Interviewer: A phenylalanine sits in a loop of our target, its greasy ring right beside a run of acidic residues. The target is a porin family protein from uncultured Dokdonia sp., possibly just one domain of it, and the binder is a 64-residue minibinder.

The target sequence is: MKKIILGAAIAVLTITGMNAQETTFGVKAGFSSASATVEAGGQDISASESGFFVGVVADFTVSDQFHVTPSALYTNIDDTGFLQIPVLGKYLIGEGGFNIQAGPQFNLILEETADDFSSLSVGLTGGFGYDFTEKFFAEAHYHLQLTNSFTGDGDITARTDFFNVGVGYRF

The starting design is: MSLAELKEILEKLLDKLEAEEAELEEDEEEEDEEAAEARKAKKGYKSWEAKMLRMILRKLDKML

What kind of evidence do we have?

Designer: Every structure and outcome reflects how a prediction model sees the interface; none is measured in a lab. Each design is made from, and compared with, the best so far, called the baseline.

Interviewer: The binder's Leu17, in helix 1, rests against target Ala114 and that phenylalanine, Phe117. What does L17D do?

Designer: The design is inferior by the score, so leucine stays. The binder can no longer be placed with confidence. Probably a carboxylate pays too much for shedding water against this nonpolar patch.

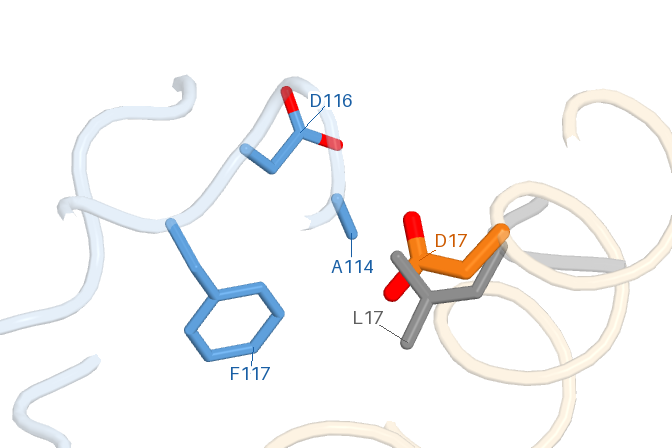
L17D beside target Ala114, Asp116 and Phe117, with the old side chain gray, the new one orange and target residues blue. Each close-up shows one of several predicted models, with close polar atoms joined by dashes; a bond that most other predictions lack is treated as absent in the text.

Interviewer: Binder Leu6 only grazes target Ala40, Gln43 and Ile45. How does L6F fare?

Designer: It is superior by the score and becomes the baseline. Phe6 lies against all three, plus target Glu39 and Asp44. The broader ring seems to cover a surface that leucine hardly reaches.

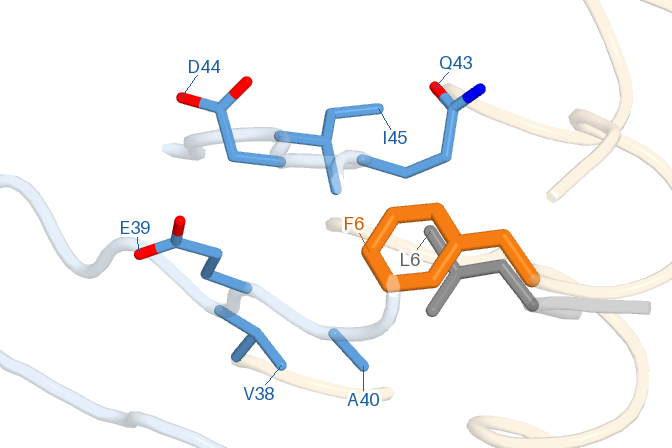
L6F among target Glu39, Ala40, Gln43, Asp44 and Ile45.

Interviewer: In helix 3, the binder's Glu49 leans on target Phe117. What about E49K?

Designer: That replacement is far inferior and is dropped. No reliable arrangement of the complex emerges. The nearby target loop is acidic, so simple charge matching doesn't explain this; lysine may just fit poorly beside the ring.

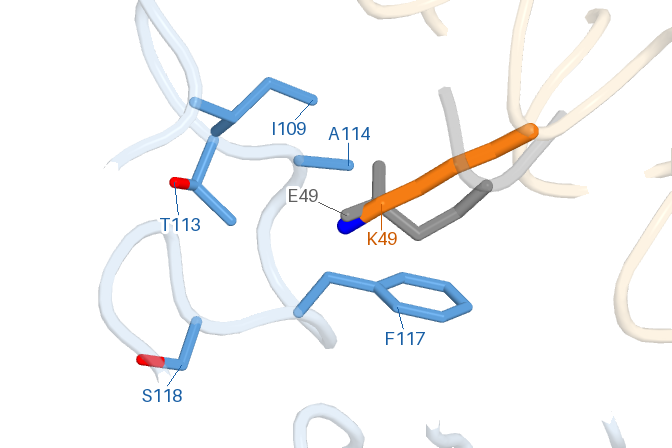
E49K near target Thr113, Ala114 and Phe117.

Interviewer: Take I9R with L10F. Binder Ile9 brushes target Ile156, and binder Leu10 just reaches target Val38.

Designer: By the score the pair is inferior, and neither is kept. The binder's placement becomes uncertain, leaving no contacts to show whether the added charge or the added bulk is responsible.

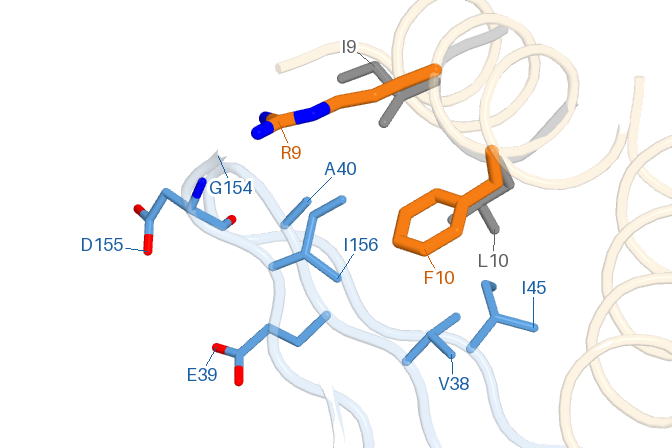
I9R and L10F with target Val38, Ile45 and Ile156.

Interviewer: W48M and M52W exchange two binder side chains. Trp48 touches target Ala34, Ile77, Thr80, Phe82 and Ile109 and hydrogen-bonds to Thr160, while Met52 touches target Ala36. What happens?

Designer: The exchange comes out inferior, so the baseline holds. Met48 keeps only target Thr80 and Ile109, while Trp52 meets target Ala36, Glu49 and Ile77. A ring one helical turn along apparently doesn't substitute for the original, though neither replacement is seen alone.

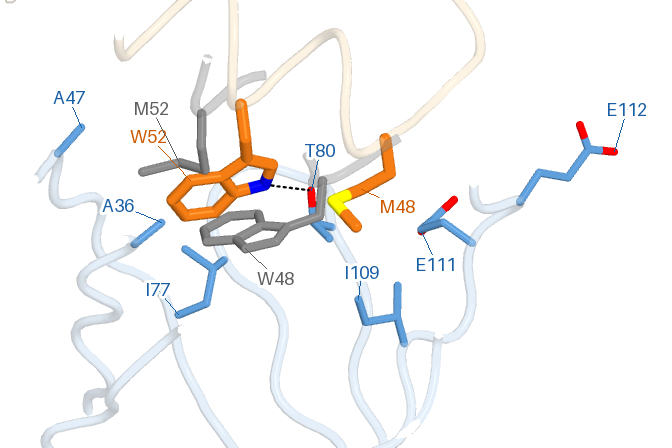
W48M and M52W against target Ala36, Ile77, Thr80 and Ile109.

Interviewer: Binder Leu53 makes glancing contact with target Val38. Does L53I matter?

Designer: The score is about level, and leucine remains. Ile53 merely skims target Phe117, which suggests that neither isomer contributes much at the interface.

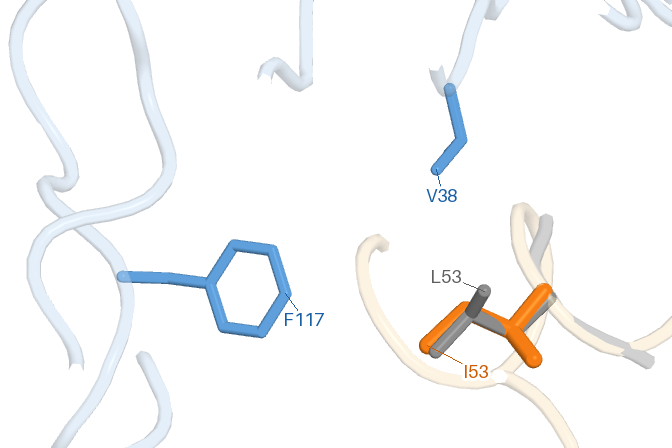
L53I with target Val38 and Phe117.

Interviewer: Back to binder Glu49, against target Phe117. What comes of E49N?

Designer: A superior design, and the new baseline. Asn49 keeps that contact, and the backbone of binder Trp48 gains a hydrogen bond to target Glu111. Given the lysine result, I infer that a short, neutral, polar side chain suits this spot better than a longer one of either charge.

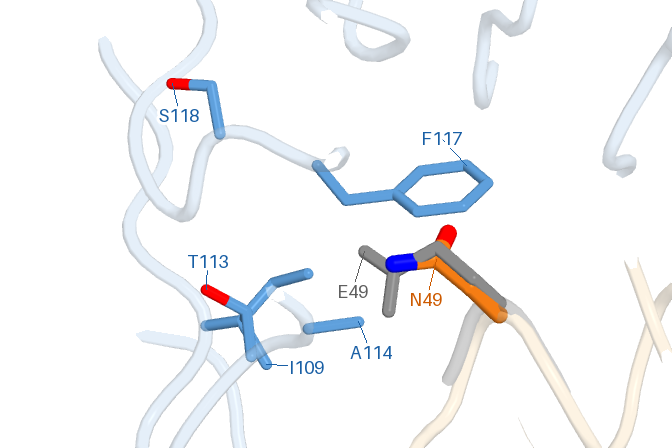
E49N near target Thr113, Ala114 and Phe117.

Interviewer: Now M1Q with E20N. Binder Met1 covers target Ala40 and Gly41, with backbone hydrogen bonds to Gly41 and Gln43. Binder Glu20 touches target Ala114 and bonds to the backbone of Asp115, close to its negative charge.

Designer: This one is far inferior by the score and is discarded. Neither Gln1 nor Asn20 holds a lasting contact with the target. Two attachment points go together, so I can't assign the loss to either.

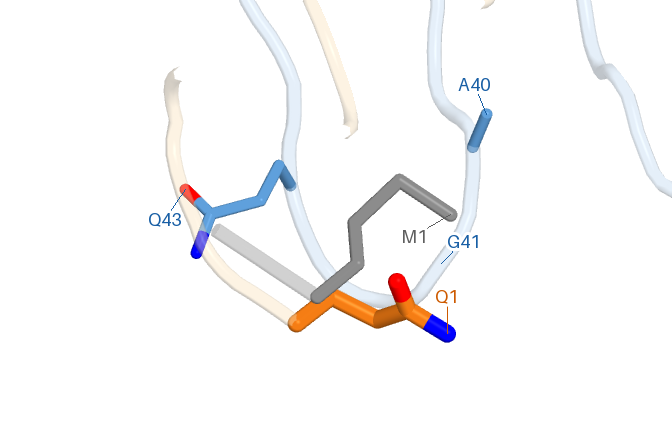
M1Q beside target Ala40, Gly41 and Gln43.

Interviewer: And F6H with L17E? Binder Phe6 spans target Glu39, Ala40 and Gln43 through Ile45, and binder Leu17 sits on target Ala114 and Phe117.

Designer: Also far inferior, and not carried forward. The prediction finds no convincing placement. Both replacements make nonpolar contacts more polar, and Glu17 echoes the earlier aspartate, but histidine may share the blame.

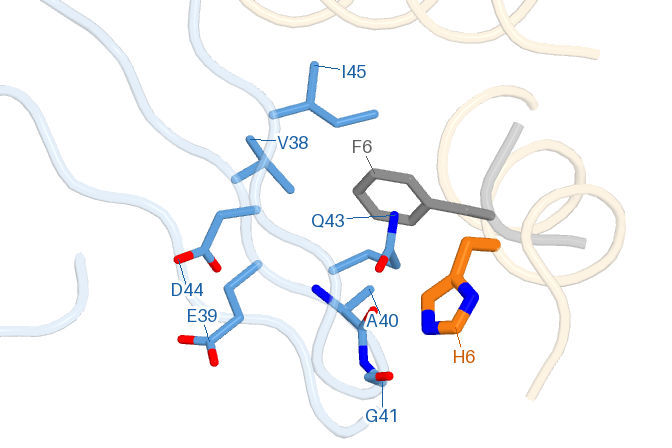
F6H among target Glu39, Ala40, Gln43 and Ile45.

Interviewer: Consider E20N, E21I, L24K and E25A together. In the binder, Glu20 lies against target Ala114 and Asp115, Leu24 grazes target Glu112, and Glu21 and Glu25 have no consistent partner.

Designer: The combination is superior by the score, and all four enter the baseline. Asn20 hydrogen-bonds to both the backbone and side chain of target Asp115. Lys24 forms a salt bridge with that aspartate and bonds to the backbone of target Thr113. Ile21 brushes target Glu112, and Ala25 stays clear. Less negative charge facing an acidic loop plausibly helps, but no single replacement earns the credit, and E20N also appears in a far inferior design.

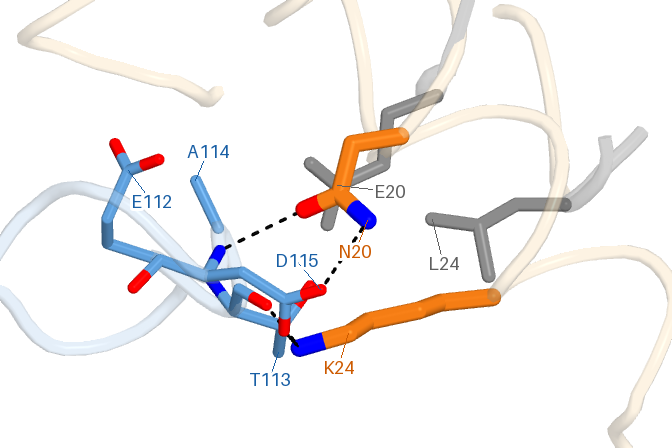
E20N and L24K along target Glu112, Thr113, Ala114 and Asp115.

Interviewer: What about M1W with N20W? Binder Met1 bonds through its backbone to target Gly41 and Gln43, and binder Asn20 holds target Asp115.

Designer: The result is inferior, so both are set aside. Trp1 preserves the backbone bonds. Trp20 lies across target Glu112, Thr113 and Ala114 but gives up Asp115, and binder Lys24 loses its bond to target Thr113. Those lost polar contacts may be the cost, although Trp1 could contribute.

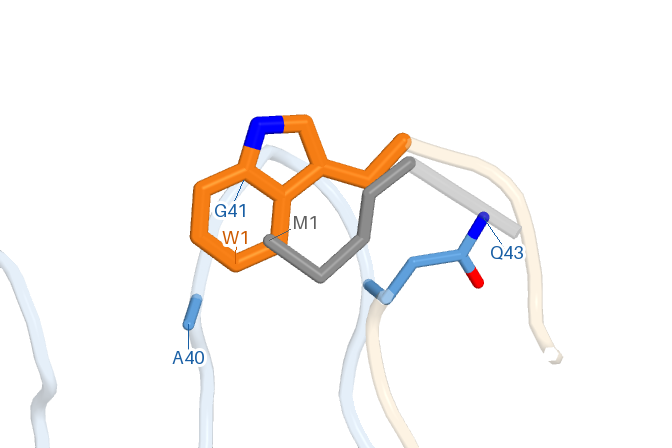
M1W beside target Ala40, Gly41 and Gln43.

Interviewer: Binder Lys16 has a salt bridge to target Asp116. How does K16R compare?

Designer: It roughly ties, and lysine stays. Arg16 finds no stable target contact, so that bridge probably counts for little.

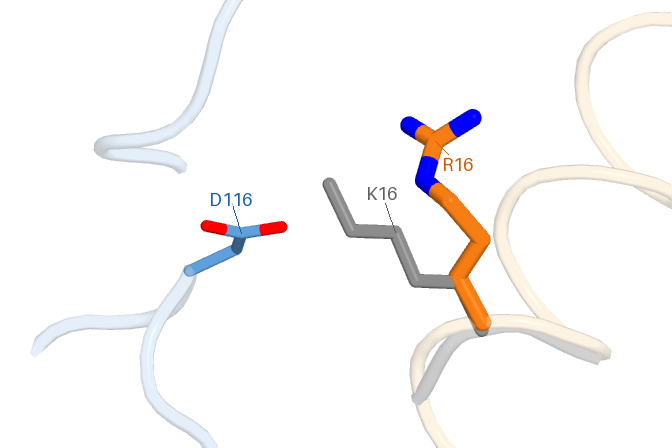
K16R with target Asp116.

Interviewer: Then M1I, where binder Met1 touches target Gly41 and bonds to it and to Gln43?

Designer: The score is essentially unchanged, and the baseline keeps methionine. Ile1 makes the same contacts. These hydrogen bonds use the binder's backbone, which may be why another nonpolar side chain serves.

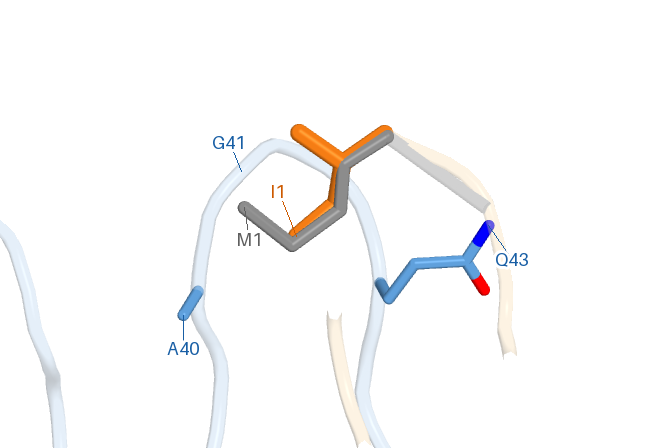
M1I beside target Ala40, Gly41 and Gln43.

Interviewer: K46E comes with K59S. Binder Lys46, in helix 2, touches target Glu111 and bonds to the backbone of Asp79. Binder Lys59 lies on target Ile45 and bonds to the backbone of Ser46.

Designer: By the score that is far inferior, and both lysines stay. Glu46 scarcely reaches target Glu111, Ser59 scarcely reaches target Ile45, and both hydrogen bonds vanish. Glutamate may be repelled by its acidic neighbours, and serine is probably too short; either or both could matter.

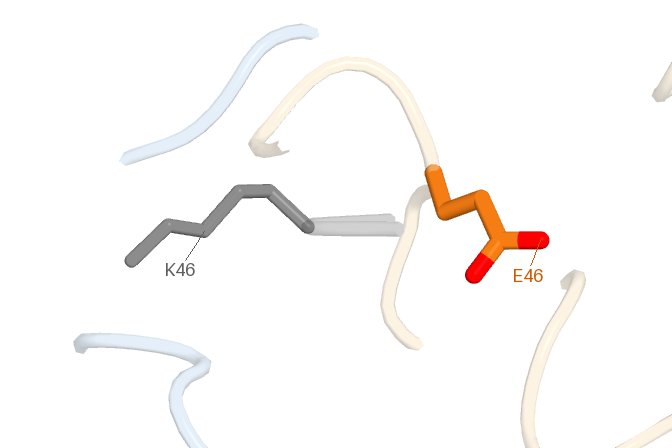
K46E, with the old binder laid onto the new pose and no target residue close enough to draw.

Interviewer: What follows from L13I with L60V? Binder Leu13 contacts target Phe117 and Phe150, and binder Leu60 contacts target Ile45.

Designer: This design is superior and takes over as the baseline. Ile13 and Val60 keep the same partners, while binder Met52 gains target Ala158 and binder Ile56 gains target Thr37. The beta-branched side chains may subtly reseat the helices, but the contacts offer no clear explanation.

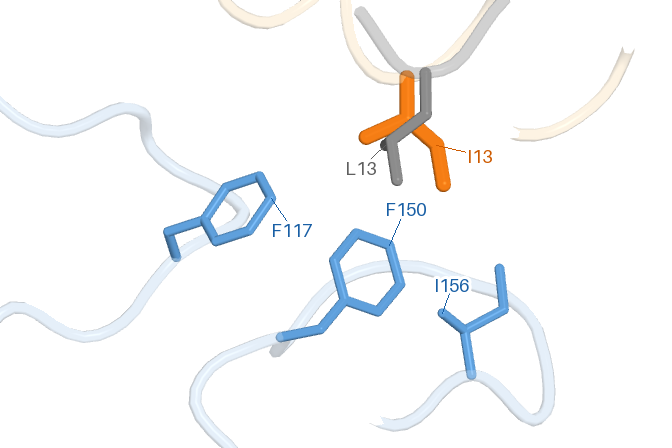
L13I with target Phe117, Phe150 and Ile156.

Interviewer: Binder Leu17 still rests on target Ala114 and Phe117. What does L17V give?

Designer: Valine is superior by the score and is carried forward. It keeps both contacts, while binder Ile21 now reaches target Thr113 and Ala114, and binder Lys24 adds a salt bridge to target Glu112. A smaller side chain may let the loop settle closer, provided it is nonpolar, unlike aspartate or glutamate.

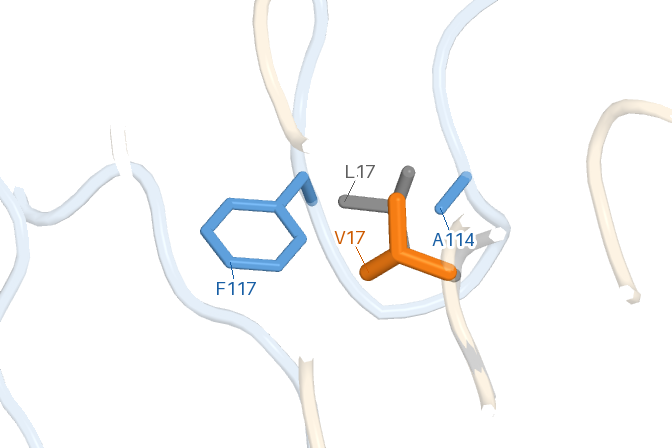
L17V against target Ala114 and Phe117.

Interviewer: Take F6Q, S47N, M52F and M55K. Binder Phe6 covers target Val38, Ala40, Gln43 and Ile45, and Ser47 grazes target Glu111. Binder Met52 touches target Ala36 and Phe117, and Met55 lies along target Ala47, Ser48 and Glu49.

Designer: Together they are inferior, and none is kept. Gln6 bonds to the backbone of target Gly42 and Gln43, and Asn47 to that of target Glu112. Lys55 forms a salt bridge with target Glu49, and Phe52 shifts toward the same strand. Yet Gln6 leaves target Val38 and Ile45, and Phe52 leaves target Phe117. The new polar contacts may not repay that lost packing, though the four effects can't be separated.

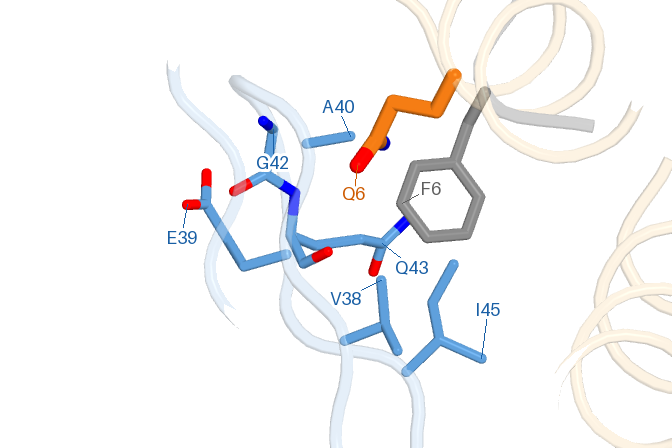
F6Q among target Val38, Ala40, Gly42, Gln43 and Ile45.

Interviewer: Which design is best overall?

Designer: The one carrying L6F, L13I, L17V, E20N, E21I, L24K, E25A, E49N and L60V. It is far superior to the start by the score, and its interface is predicted with confidence.

Its sequence is: MSLAEFKEILEKILDKVEANIAEKAEDEEEEDEEAAEARKAKKGYKSWNAKMLRMILRKVDKML

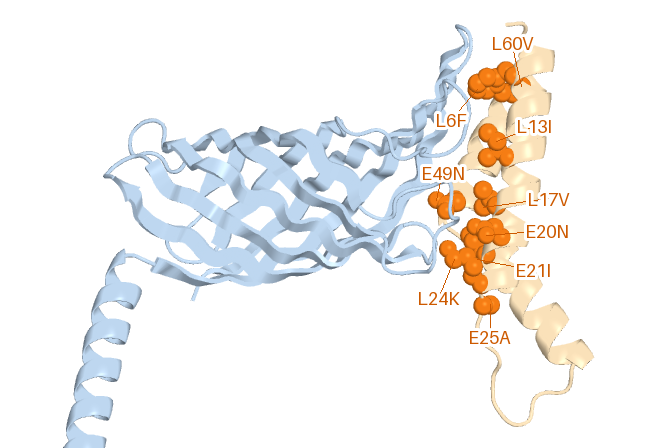
The whole final complex, with the target pale blue, the binder pale orange and side chains that differ from the start as orange spheres.

Interviewer: So what does this target want from a binder?

Designer: The predictions favor nonpolar cover for its strands: phenylalanine at binder position 6 over target Val38 and Ile45, and tryptophan at 48 against target Ile77, Thr80 and Phe82. Binder Met52, Met55, Ile56 and Val60 extend that surface. Around target Phe117, they favor compact side chains, nonpolar at binder positions 13 and 17 and a neutral amide at 49.

Facing the acidic loop, they favor hydrogen-bond donors and positive charge, as in binder Asn20 and Lys24, with Ile21 alongside. They also support keeping the binder's lysines at 46 and 59 and its backbone bonds at position 1. They argue against an acid at 17 or lysine at 49 and, less certainly because those replacements come in groups, against polar residues at 6, a bulky ring at 20, or moving the tryptophan away from 48.